# Fitting an antibody Fv to the Emalynvirus tail terminator

A glycine sits in the middle of a helix on the Emalynvirus tail terminator, leaving a dip among its serine, leucine and alanine neighbours. That helix and the loops nearby formed the site for this Fv. All structures and binding effects here are predictions from modelled interfaces, and none was measured.

Target: MIGLLRELNPGLSVSQDRPKSRPQSFIVVDLVGGSEDVTGTLTEPVFAIQCYATNTGDAESLCGLVLAQCKSSQFTLHGDVQFRGWRTESIPYPFPDPLVADRRRWQFTGAFGISNRKKG

Starting Fv: VH: QVQLVQSGAEVKKPGSSVKVSCKASGGSFSNYYVSWVRQAPGQGLEWMGGIMPSADFTNYAQKFQGRVTITADESTSTAYMELSSLRSEDTAVYYCARGPRGGTYLYFWGQGTLVTVSS VL: DIQMTQSPSSLSASVGDRVTITCRASQSIESSLNWYQQKPGKAPKLLIYAANKLQSGVPSRFSGSGSGTDFTLTISSLQPEDFATYYCQQLYPLSFTFGQGTKVEIK

Modelled complex:
Amino acid sequence: MIGLLRELNPGLSVSQDRPKSRPQSFIVVDLVGGSEDVTGTLTEPVFAIQCYATNTGDAESLCGLVLAQCKSSQFTLHGDVQFRGWRTESIPYPFPDPLVADRRRWQFTGAFGISNRKKG
Amino acid sequence: QVQLVQSGAEVKKPGSSVKVSCKASGGSFSNYYVSWVRQAPGQGLEWMGGIMPSADFTNYAQKFQGRVTITADESTSTAYMELSSLRSEDTAVYYCARGPRGGTYLYFWGQGTLVTVSS
Amino acid sequence: DIQMTQSPSSLSASVGDRVTITCRASQSIESSLNWYQQKPGKAPKLLIYAANKLQSGVPSRFSGSGSGTDFTLTISSLQPEDFATYYCQQLYPLSFTFGQGTKVEIK
């Protein structure tokens, strides 16, 4: 997920944790669940994608773009990862971060079917 | 190669509307972010807005909010930009552009459509 | 919206010259900056994305540098086909704003 979003948004900070030096806009990707196959391999991760900006309009728009990028990336290959179907669990909504008072945050959640190219 | 082919030049009266089309050759563009950029004679480039049709995602520059409507027809691989309440200052070449799948930077450009607004 | 200011507005140069064009953002945009070349009567052409990444098919004499608010496009040895107008564009995060352009003319 992070590698995909970095490729599609070159020059934006995309990470699993909030950046230590917080830029004005950035994306945080949380793995919040998923399903495994019989081998215990995670095959349908569920992500919470958090979009930060200095104002609500920018955070909402960035969140909408990133959701659109998830939808547009289904059934494509990025690196060794085959992306399968995308399922939106929640559409973008305002989700304030109590630890980051000087930013607006919007979040969406969804699931991506994935497989490695070698398993194929 | 991907080509973006735009509709022909138009002459419009103040107060009217114009709708410019942008057709992608060689495939669907429903998974691509298509931007509209204009350039008045002798002036710089000005971003107007964009659309990613498959995701039903549209955004607009604040300057054009309320006057511009960007739409797409996925079945014909055609994007549209409609600008209403035309003024002489809207005389410009209007470009459509898109990047790679899912990306927002402008790699492929249409040939441009001259819209002239005169009384 | 983030304002982008290019410098200079125009310059005159000879073939073989090293040309430097700067772009300043009104606030930090990290590395979310592109450079375009436009010739008269033609659509713009993408040269550089993400401040310093050369687009495929663009000659290696073009380079970009900078982050935050101050960015530079450099042409190491100007060629006859490089006489054009150059634009920067910020993409941070979705309010895509162009600089006013820099015209590079034959001296």
């Amino acid at each position: 997920m992070i590698g995909l979003l970095r490729e599609l948004n070159p020059g934006l900070s995309v990470s699993q944790d909030r950046p230590k030096s917080r830029p004005q806009s950035f994306i945080v990707v949380d793995l919040v669940g998923g399903s495994e196959d019989v081998t215990g391999t995670l095959t349908e991760p569920v992500f919470a994608i958090q979009c930060y900006a200095t104002n609500t309009g920018d955070a909402e728009s960035l969140c909408g773009l990133v959701l659109a990028q998830c939808k547009s990336s289904q059934f494509t290959l990025h690196g060794d990862v085959q992306f399968r179907g995308w399922r939106t669990e929640s559409i973008p909504y305002p989700f304030p971060d109590p630890l980051v008072a000087d930013r607006r945050r919007w979040q969406f959640t969804g699931a991506f079917g994935i497989s490695n190219r070698k398993k194929g | 190669q991907v080509q973006l082919v735009q509709s022909g030049a138009e002459v419009k009266k103040p107060g009217s509307s114009v709708k410019v089309s942008c057709k992608a050759s060689g495939g669907s563009f429903s998974n691509y972010y298509v931007s509209w950029v204009r350039q008045a004679p002798g002036q710089g480039l000005e971003w107007m807005g964009g659309i990613m049709p498959s995701a039903d995602f549209t955004n607009y520059a604040q300057k054009f909010q309320g006057r511009v409507t960007i739409t797409a027809d996925e079945s014909t691989s055609t994007a549209y930009m409609e600008l209403s309440s035309l003024r002489s200052e809207d005389t410009a070449v209007y470009y459509c552009a898109r990047g790679p799948r899912g990306g927002t930077y402008l790699y492929f450009w249409g040939q441009g459509t001259l819209v002239t607004v005169s009384s | 919206d983030i304002q982008m200011t290019q410098s200079p507005s125009s310059l005159s140069a000879s073939v073989g010259d090293r040309v430097t064009i700067t772009c300043r953002a009104s606030q930090s945009i990290e590395s979310s900056l592109n450079w375009y070349q436009q010739k008269p009567g033609k659509a713009p052409k993408l040269l550089i994305y993400a401040a310093n990444k050369l687009q495929s098919g663009v000659p290696s004499r073009f380079s970009g540098s900078g982050s935050g608010t101050d960015f530079t496009l450099t042409i190491s040895s100007l060629q006859p086909e490089d006489f054009a107008t150059y634009y920067c564009q910020q993409l941070y995060p979705l309010s895509f704003t162009f600089g006013q352009g820099t015209k590079v003319e034959i001296k």

Numbering is sequential along each chain, and antibody residues are marked heavy or light. Each candidate was built on, and compared with, the reference, meaning the best design up to that point.

## The helix face and the light-chain loops

Candidate 1 combined heavy F57Y + light Y92D. Heavy F57, in CDR-H2, lay against target G64, L65 and A68. Light Y92, in CDR-L3, rested on target L12 and S25 and hydrogen-bonded to the backbone of Q24 and S25. With these mutations, predicted affinity fell sharply. No reliable binding pose emerged, so there were no new contacts to read. Both changes added polarity at packed positions, but their effects could not be separated.

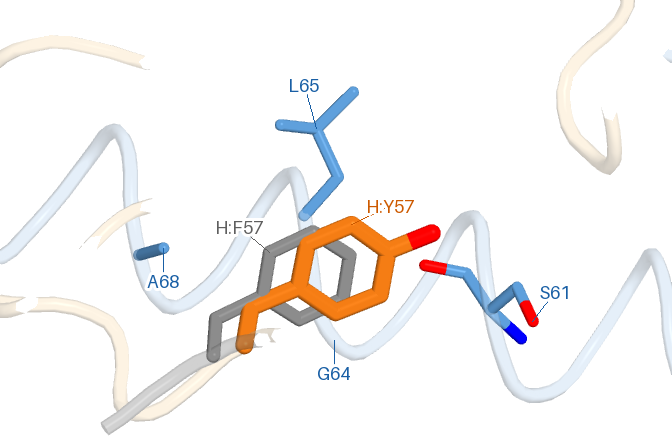
Heavy F57Y laid onto the reference pose near target S61, G64, L65 and A68, with the old side chain gray, the new one orange and target residues blue. Each close-up shows one of several predicted models, with close polar atoms joined by dashes; the text counts only contacts that most of the models share.

Candidate 2 carried heavy F57V alone, replacing the ring over target G64, L65 and A68. Following this mutation, predicted binding was greatly reduced, and the model could not place the Fv with confidence. Valine is hydrophobic too, so greasiness alone was evidently not enough. A short, branched side chain probably cannot reach into the dip at G64 and cover it as a flat ring can.

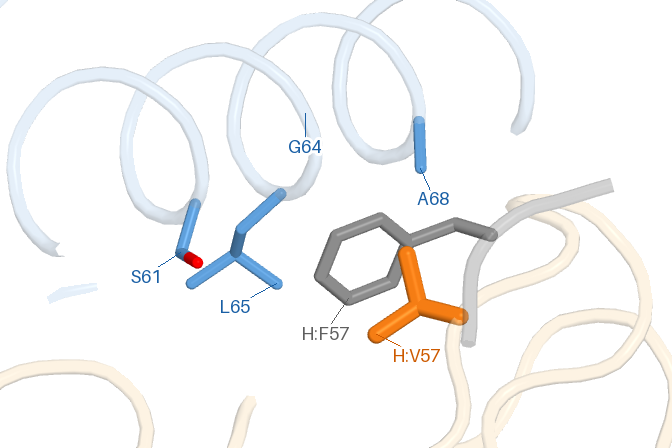
Heavy F57V beside target S61, G64, L65 and A68.

Candidate 3 was light S32D + Y92I. Light S32, in CDR-L1, hydrogen-bonded to the backbone of target G11, while light Y92 bridged target L12 and the Q24–S25 loop. Its computed affinity appeared far lower than the reference's, with no dependable pose. Aspartate would be a poor partner for a backbone carbonyl, and isoleucine has no hydroxyl to offer the loop, so either could have been responsible.

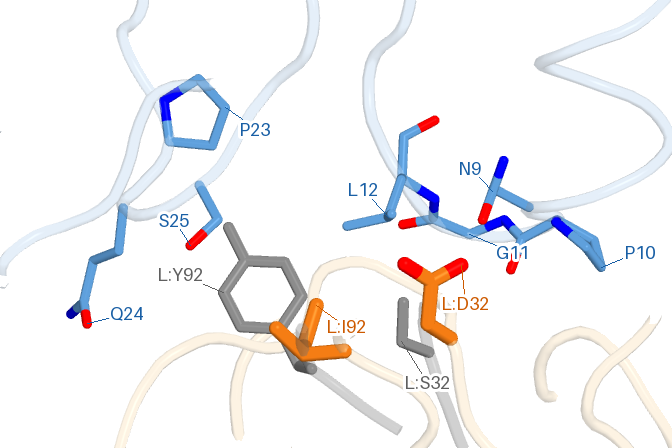
Light S32D + Y92I laid onto the reference pose near target P10, G11, L12, Q24 and S25.

Candidate 4 paired light S28T + Y92K. Light S28 only grazed target Q24, whereas light Y92 both packed and hydrogen-bonded in that area. The prediction for this pair was a loss in affinity. Light T28 brushed target P23, and light K92 formed a salt bridge with target D58 in place of the tyrosine's contacts. Heavy A55 picked up target K71, but light E30 lost its bond to target S13 and light P93 came off target S25. One exposed charge pair probably could not repay those losses, although the threonine may have contributed.

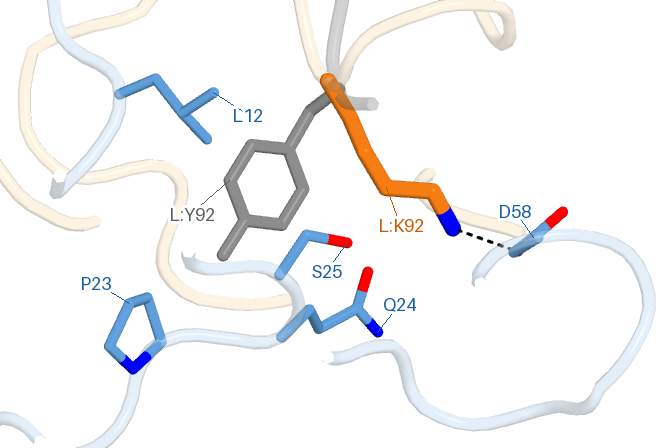
Light Y92K among target L12, P23, Q24, S25 and D58.

## CDR-H2 along the helix

Candidate 5 introduced heavy A55G, removing a methyl group that sat against target A68. With that change, predicted affinity rose. Heavy G55 only skimmed target A68 and K71, but its neighbour, heavy S54, gained a hydrogen bond to the A68 backbone. Heavy F57 lost contact with target A68, as did light Q27 with target Q24. Glycine's small size and backbone freedom may have let the loop settle more comfortably on the helix. This became the reference.

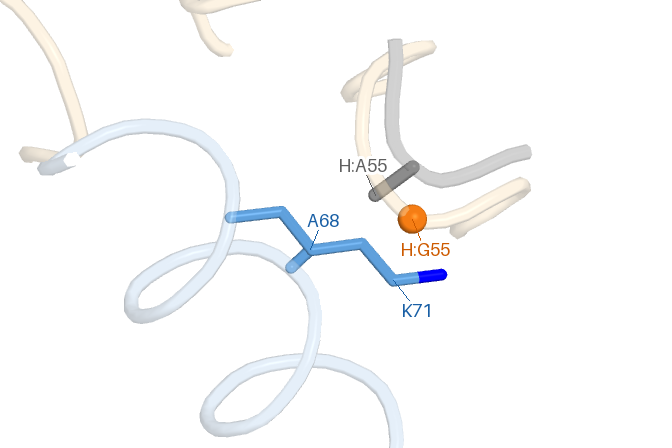
Heavy A55G next to target A68 and K71.

Candidate 6 tried heavy G55K + F57Y. The glycine lay just within reach of target A68 and K71, and the phenylalanine covered target G64 and L65. Modelled binding was much weaker afterwards, and no convincing pose was found. Lysine would add bulk to a close approach and bring a positive charge near target K71, though the tyrosine could have shared the blame.

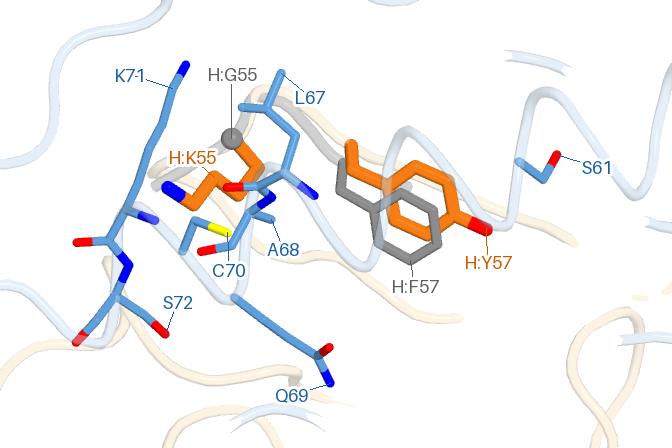
Heavy G55K + F57Y laid onto the reference pose near target S61, A68, K71 and S72.

Candidate 7 was heavy F57W + Y105T. Heavy F57 still sat on target G64 and L65, and heavy Y105, in CDR-H3, made only glancing contact with target P10. Its predicted affinity came out higher than the reference's. Heavy W57 kept the packing and added hydrogen bonds to target S61, including its backbone, while heavy T105 had no lasting contact. Heavy M52 gained target Q69, light P93 gained target L12 and light L94 gained target D58, although heavy T104 and light L94 both left target L65. An indole offers a broad face and an NH donor, which plausibly suits a glycine dip beside a serine, but the threonine's share was not isolated. Both mutations were carried forward.

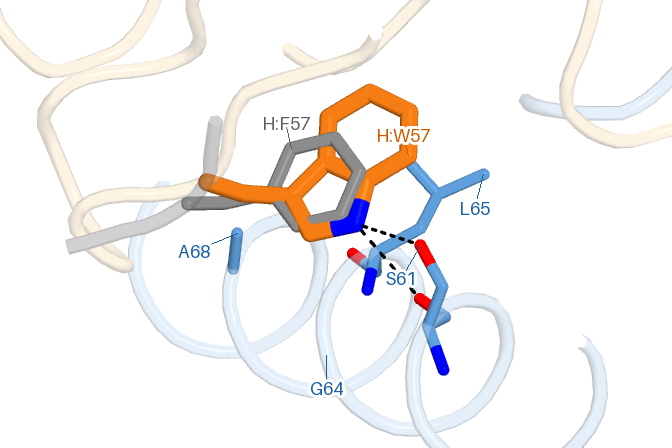
Heavy F57W over target S61, G64, L65 and A68.

Candidate 8 combined heavy W57Q + light I29N. The tryptophan was bonded to target S61 and spread over G64 and L65, while light I29 had only a faint contact with target G11. The computed result was a large loss in affinity, without a trustworthy pose. Glutamine can donate hydrogen bonds but lacks the ring's surface. Light residue 29 also commonly anchors CDR-L1 from inside, so asparagine might have unsettled that loop.

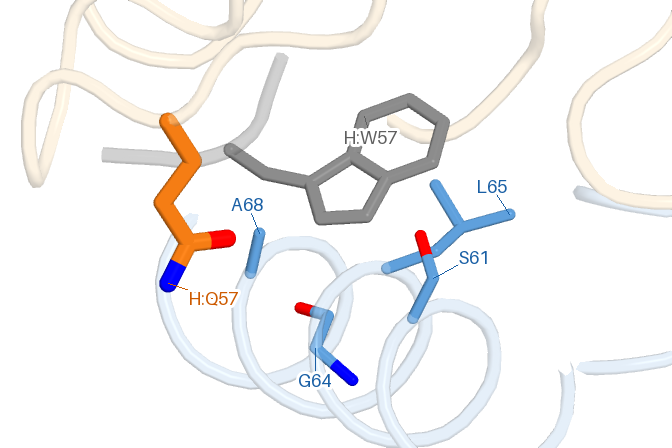
Heavy W57Q laid onto the reference pose near target S61, G64, L65 and A68.

## CDR-H3 and the surrounding contacts

Candidate 9 brought in heavy R101N + light Y49S. Heavy R101 hydrogen-bonded to the backbone of target S72 and Q74 and leaned on T76, and light Y49, a framework residue, rested on target P10. Predicted affinity held about steady. Heavy N101 lay against target L8 instead, and light S49 made no consistent contact. Heavy T104 gained a backbone-to-backbone bond with target L8 and returned to L65, while light S31 lost its backbone bond with target G11. The new CDR-H3 contacts seem to have offset the losses. The reference was kept.

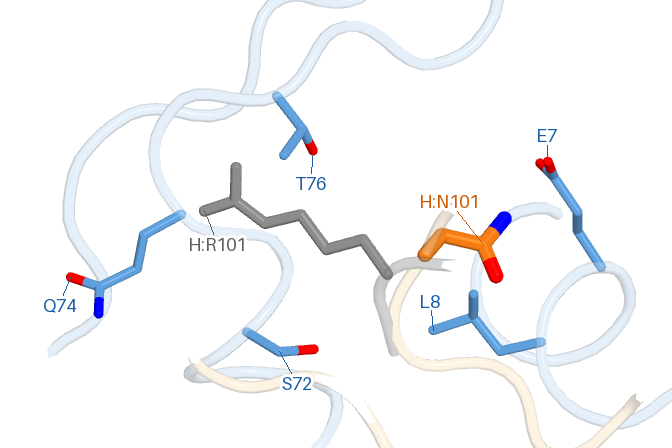
Heavy R101N near target L8, S72, Q74 and T76.

Candidate 10 was heavy W57M + G103Q. Heavy W57 engaged target S61, G64 and L65, and heavy G103 just reached target L8. Following these mutations, expected binding dropped steeply, and the complex could not be modelled with confidence. Methionine has neither a flat ring nor a hydrogen-bond donor, and glutamine could have crowded or stiffened CDR-H3. The pair did not reveal which mattered more.

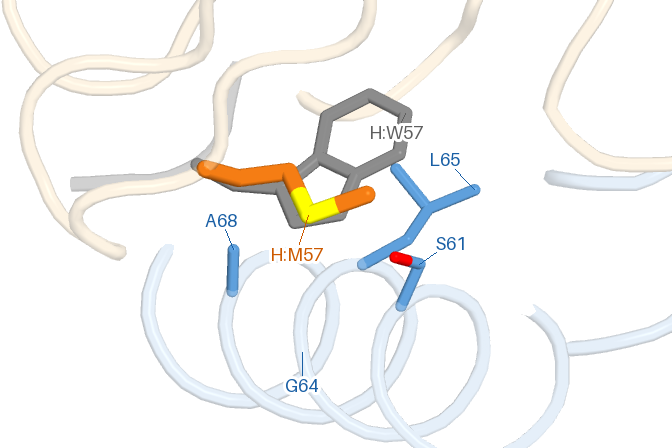
Heavy W57M by target S61, G64, L65 and A68.

Candidate 11 carried light S32K + L94F. The serine bonded to the target G11 backbone, and the leucine nestled against target D58, S61 and L62. Relative to the reference, its modelled affinity looked far lower. Light K32 lay on target G11 and L12 without the hydrogen bond, light F94 touched the same residues as leucine had, and heavy S54 gained contact with target S72. Those modest changes did not explain so large a drop, though both larger side chains may have fitted poorly.

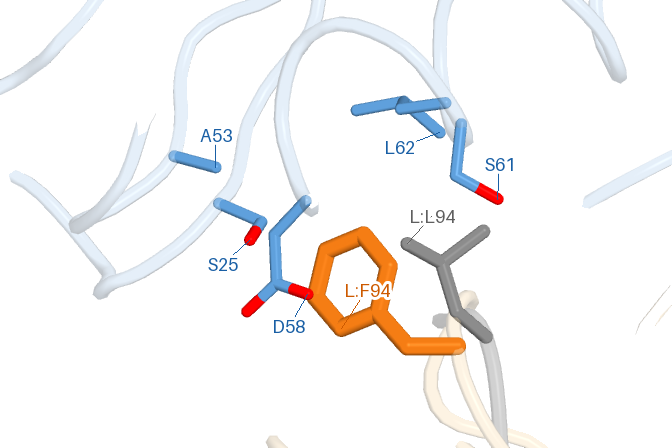
Light L94F with target S25, D58, S61 and L62.

Candidate 12 made the single mutation heavy S54L, at the serine bonded to the target A68 backbone. The prediction was essentially no change in affinity. Heavy L54 gave up the bond and packed against target K71 and S72, apparently an even trade. That bond therefore looked replaceable, and the reference kept its serine.

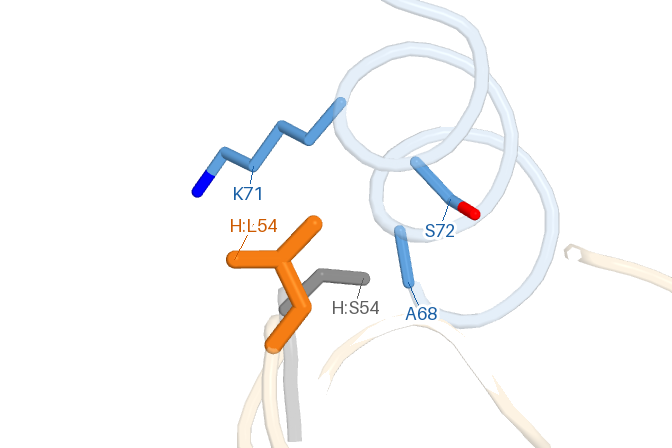
Heavy S54L beside target A68, K71 and S72.

## The packed centre and the loops at its edges

Candidate 13 was light P93G, at a CDR-L3 proline tucked against target L12, S25 and L62. With this mutation, computed affinity fell. Light G93 held no stable contact, and light S31 lost its backbone bond with target G11. Proline probably served both to fill the space between the two leucines and to hold the loop in shape, and glycine does neither.

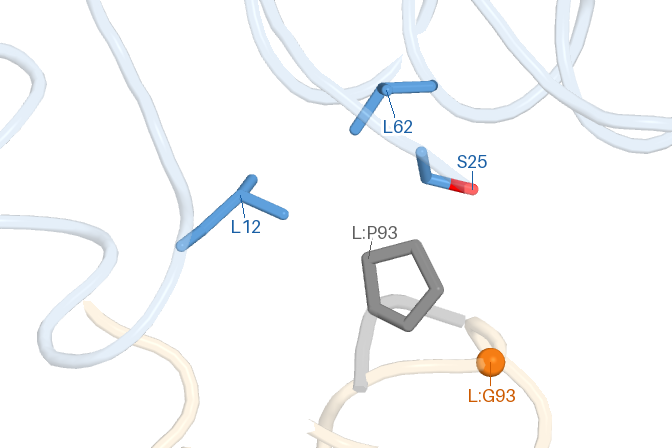
Light P93G near target L12, S25 and L62.

Candidate 14 tested heavy W57Y alone, exchanging the indole that bonded to target S61 and covered G64 and L65. Predicted binding was reduced. Heavy Y57 packed on all three and still hydrogen-bonded to S61, but no longer to its backbone. Heavy T104 and light L94 regained target L65, while the contacts of light S31 with target G11 and light P93 with target L12 disappeared. Tyrosine could evidently support a pose here, but tryptophan's larger ring and differently placed donor seemed the better match.

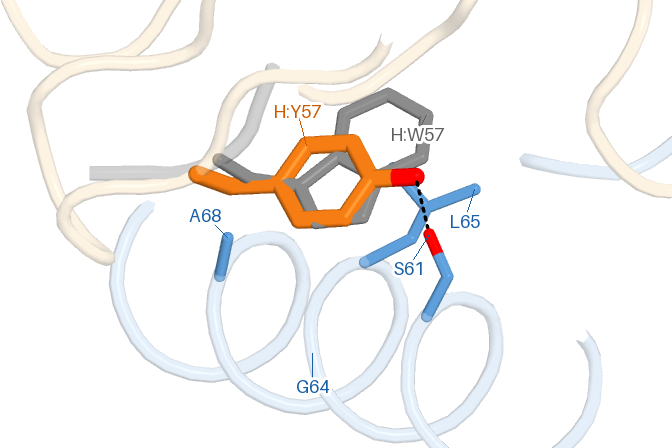
Heavy W57Y over target S61, G64, L65 and A68.

Candidate 15 introduced heavy G102E, at a CDR-H3 glycine whose backbone hydrogen-bonded to target Q69. Its predicted affinity was far below the reference's, and no credible pose remained. The backbone likely has to come very close to the target here, leaving little room for a long, charged side chain. The loop may also need a conformation that glycine adopts most easily.

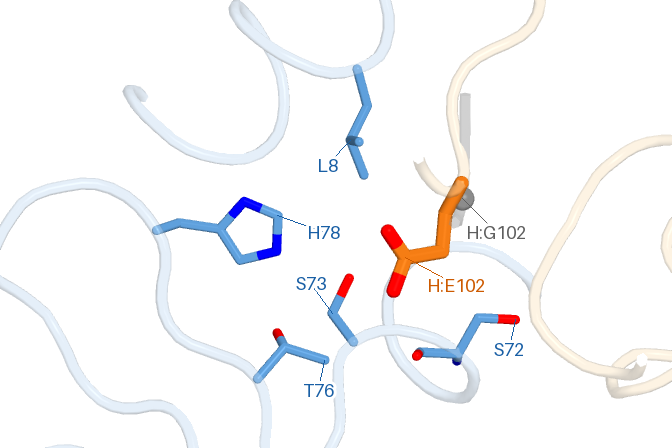
Heavy G102E near target L8, S72, S73, T76 and H78.

Candidate 16 paired heavy F29I + light E30R. Heavy F29, in CDR-H1, had no regular contact with the target. Light E30 hydrogen-bonded to target S13, including its backbone, and rested on P23. The computed outcome was a gain in affinity. Heavy I29 also stayed clear of the target, while light R30 bonded to the target G11 backbone and lay along G11, S13 and P23. Light S32 shifted its bond from target G11 to the P10 backbone, light S31 lost its G11 bond, and light Y49 came off target P10. Arginine's reach and donor groups plausibly suit exposed loop carbonyls, but an indirect effect of heavy F29I could not be excluded. Both mutations were kept.

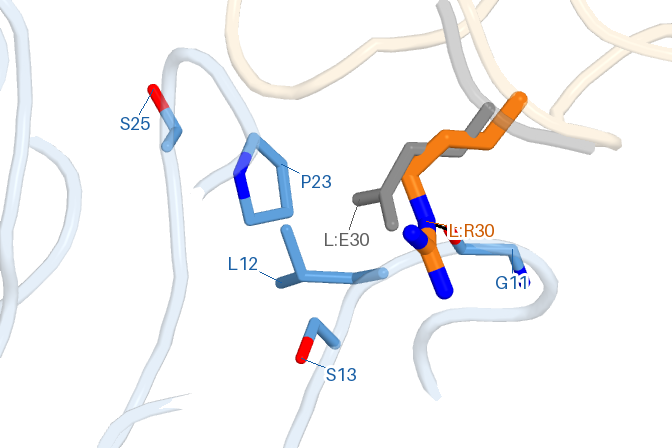
Light E30R alongside target G11, L12, S13, P23 and S25.

## What the target asks of a binder

Candidate 16 was the best design overall, carrying heavy F29I + A55G + F57W + Y105T and light E30R. Its interface was modelled with confidence, and its predicted binding was far better than that of the starting Fv.

Final Fv: VH: QVQLVQSGAEVKKPGSSVKVSCKASGGSISNYYVSWVRQAPGQGLEWMGGIMPSGDWTNYAQKFQGRVTITADESTSTAYMELSSLRSEDTAVYYCARGPRGGTTLYFWGQGTLVTVSS VL: DIQMTQSPSSLSASVGDRVTITCRASQSIRSSLNWYQQKPGKAPKLLIYAANKLQSGVPSRFSGSGSGTDFTLTISSLQPEDFATYYCQQLYPLSFTFGQGTKVEIK

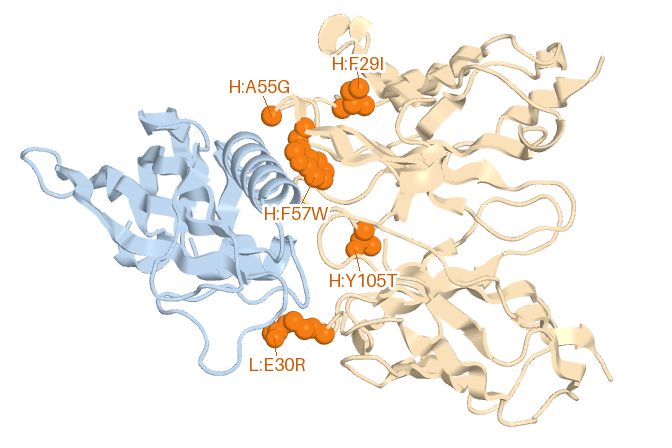
The final complex, with the target pale blue, the Fv pale orange and side chains that differ from the start as orange spheres.

On the helix, the predictions favored a large aromatic at heavy 57, preferably tryptophan, covering target G64 and L65 and bonding to S61. They favored glycine at heavy 55, beside target A68, and at heavy 102, against target Q69. In CDR-L3 they favored keeping light Y92, P93 and L94, which together covered target L12, S25, D58, S61 and L62. For the target's P10–S13 loop, the preferred designs offered hydrogen bonds to the backbone, from a small light S32 and a long light R30, though the evidence for both came from paired mutations.

The edges were more forgiving: heavy 54 accepted leucine, and heavy R101 and light Y49 could be replaced together at little predicted cost. The clearest things to avoid were a small aliphatic at heavy 57, a bulky charge at heavy 102 and glycine at light 93. Every pair that replaced light Y92 or S32 also had weaker predicted binding, even one that gained a salt bridge.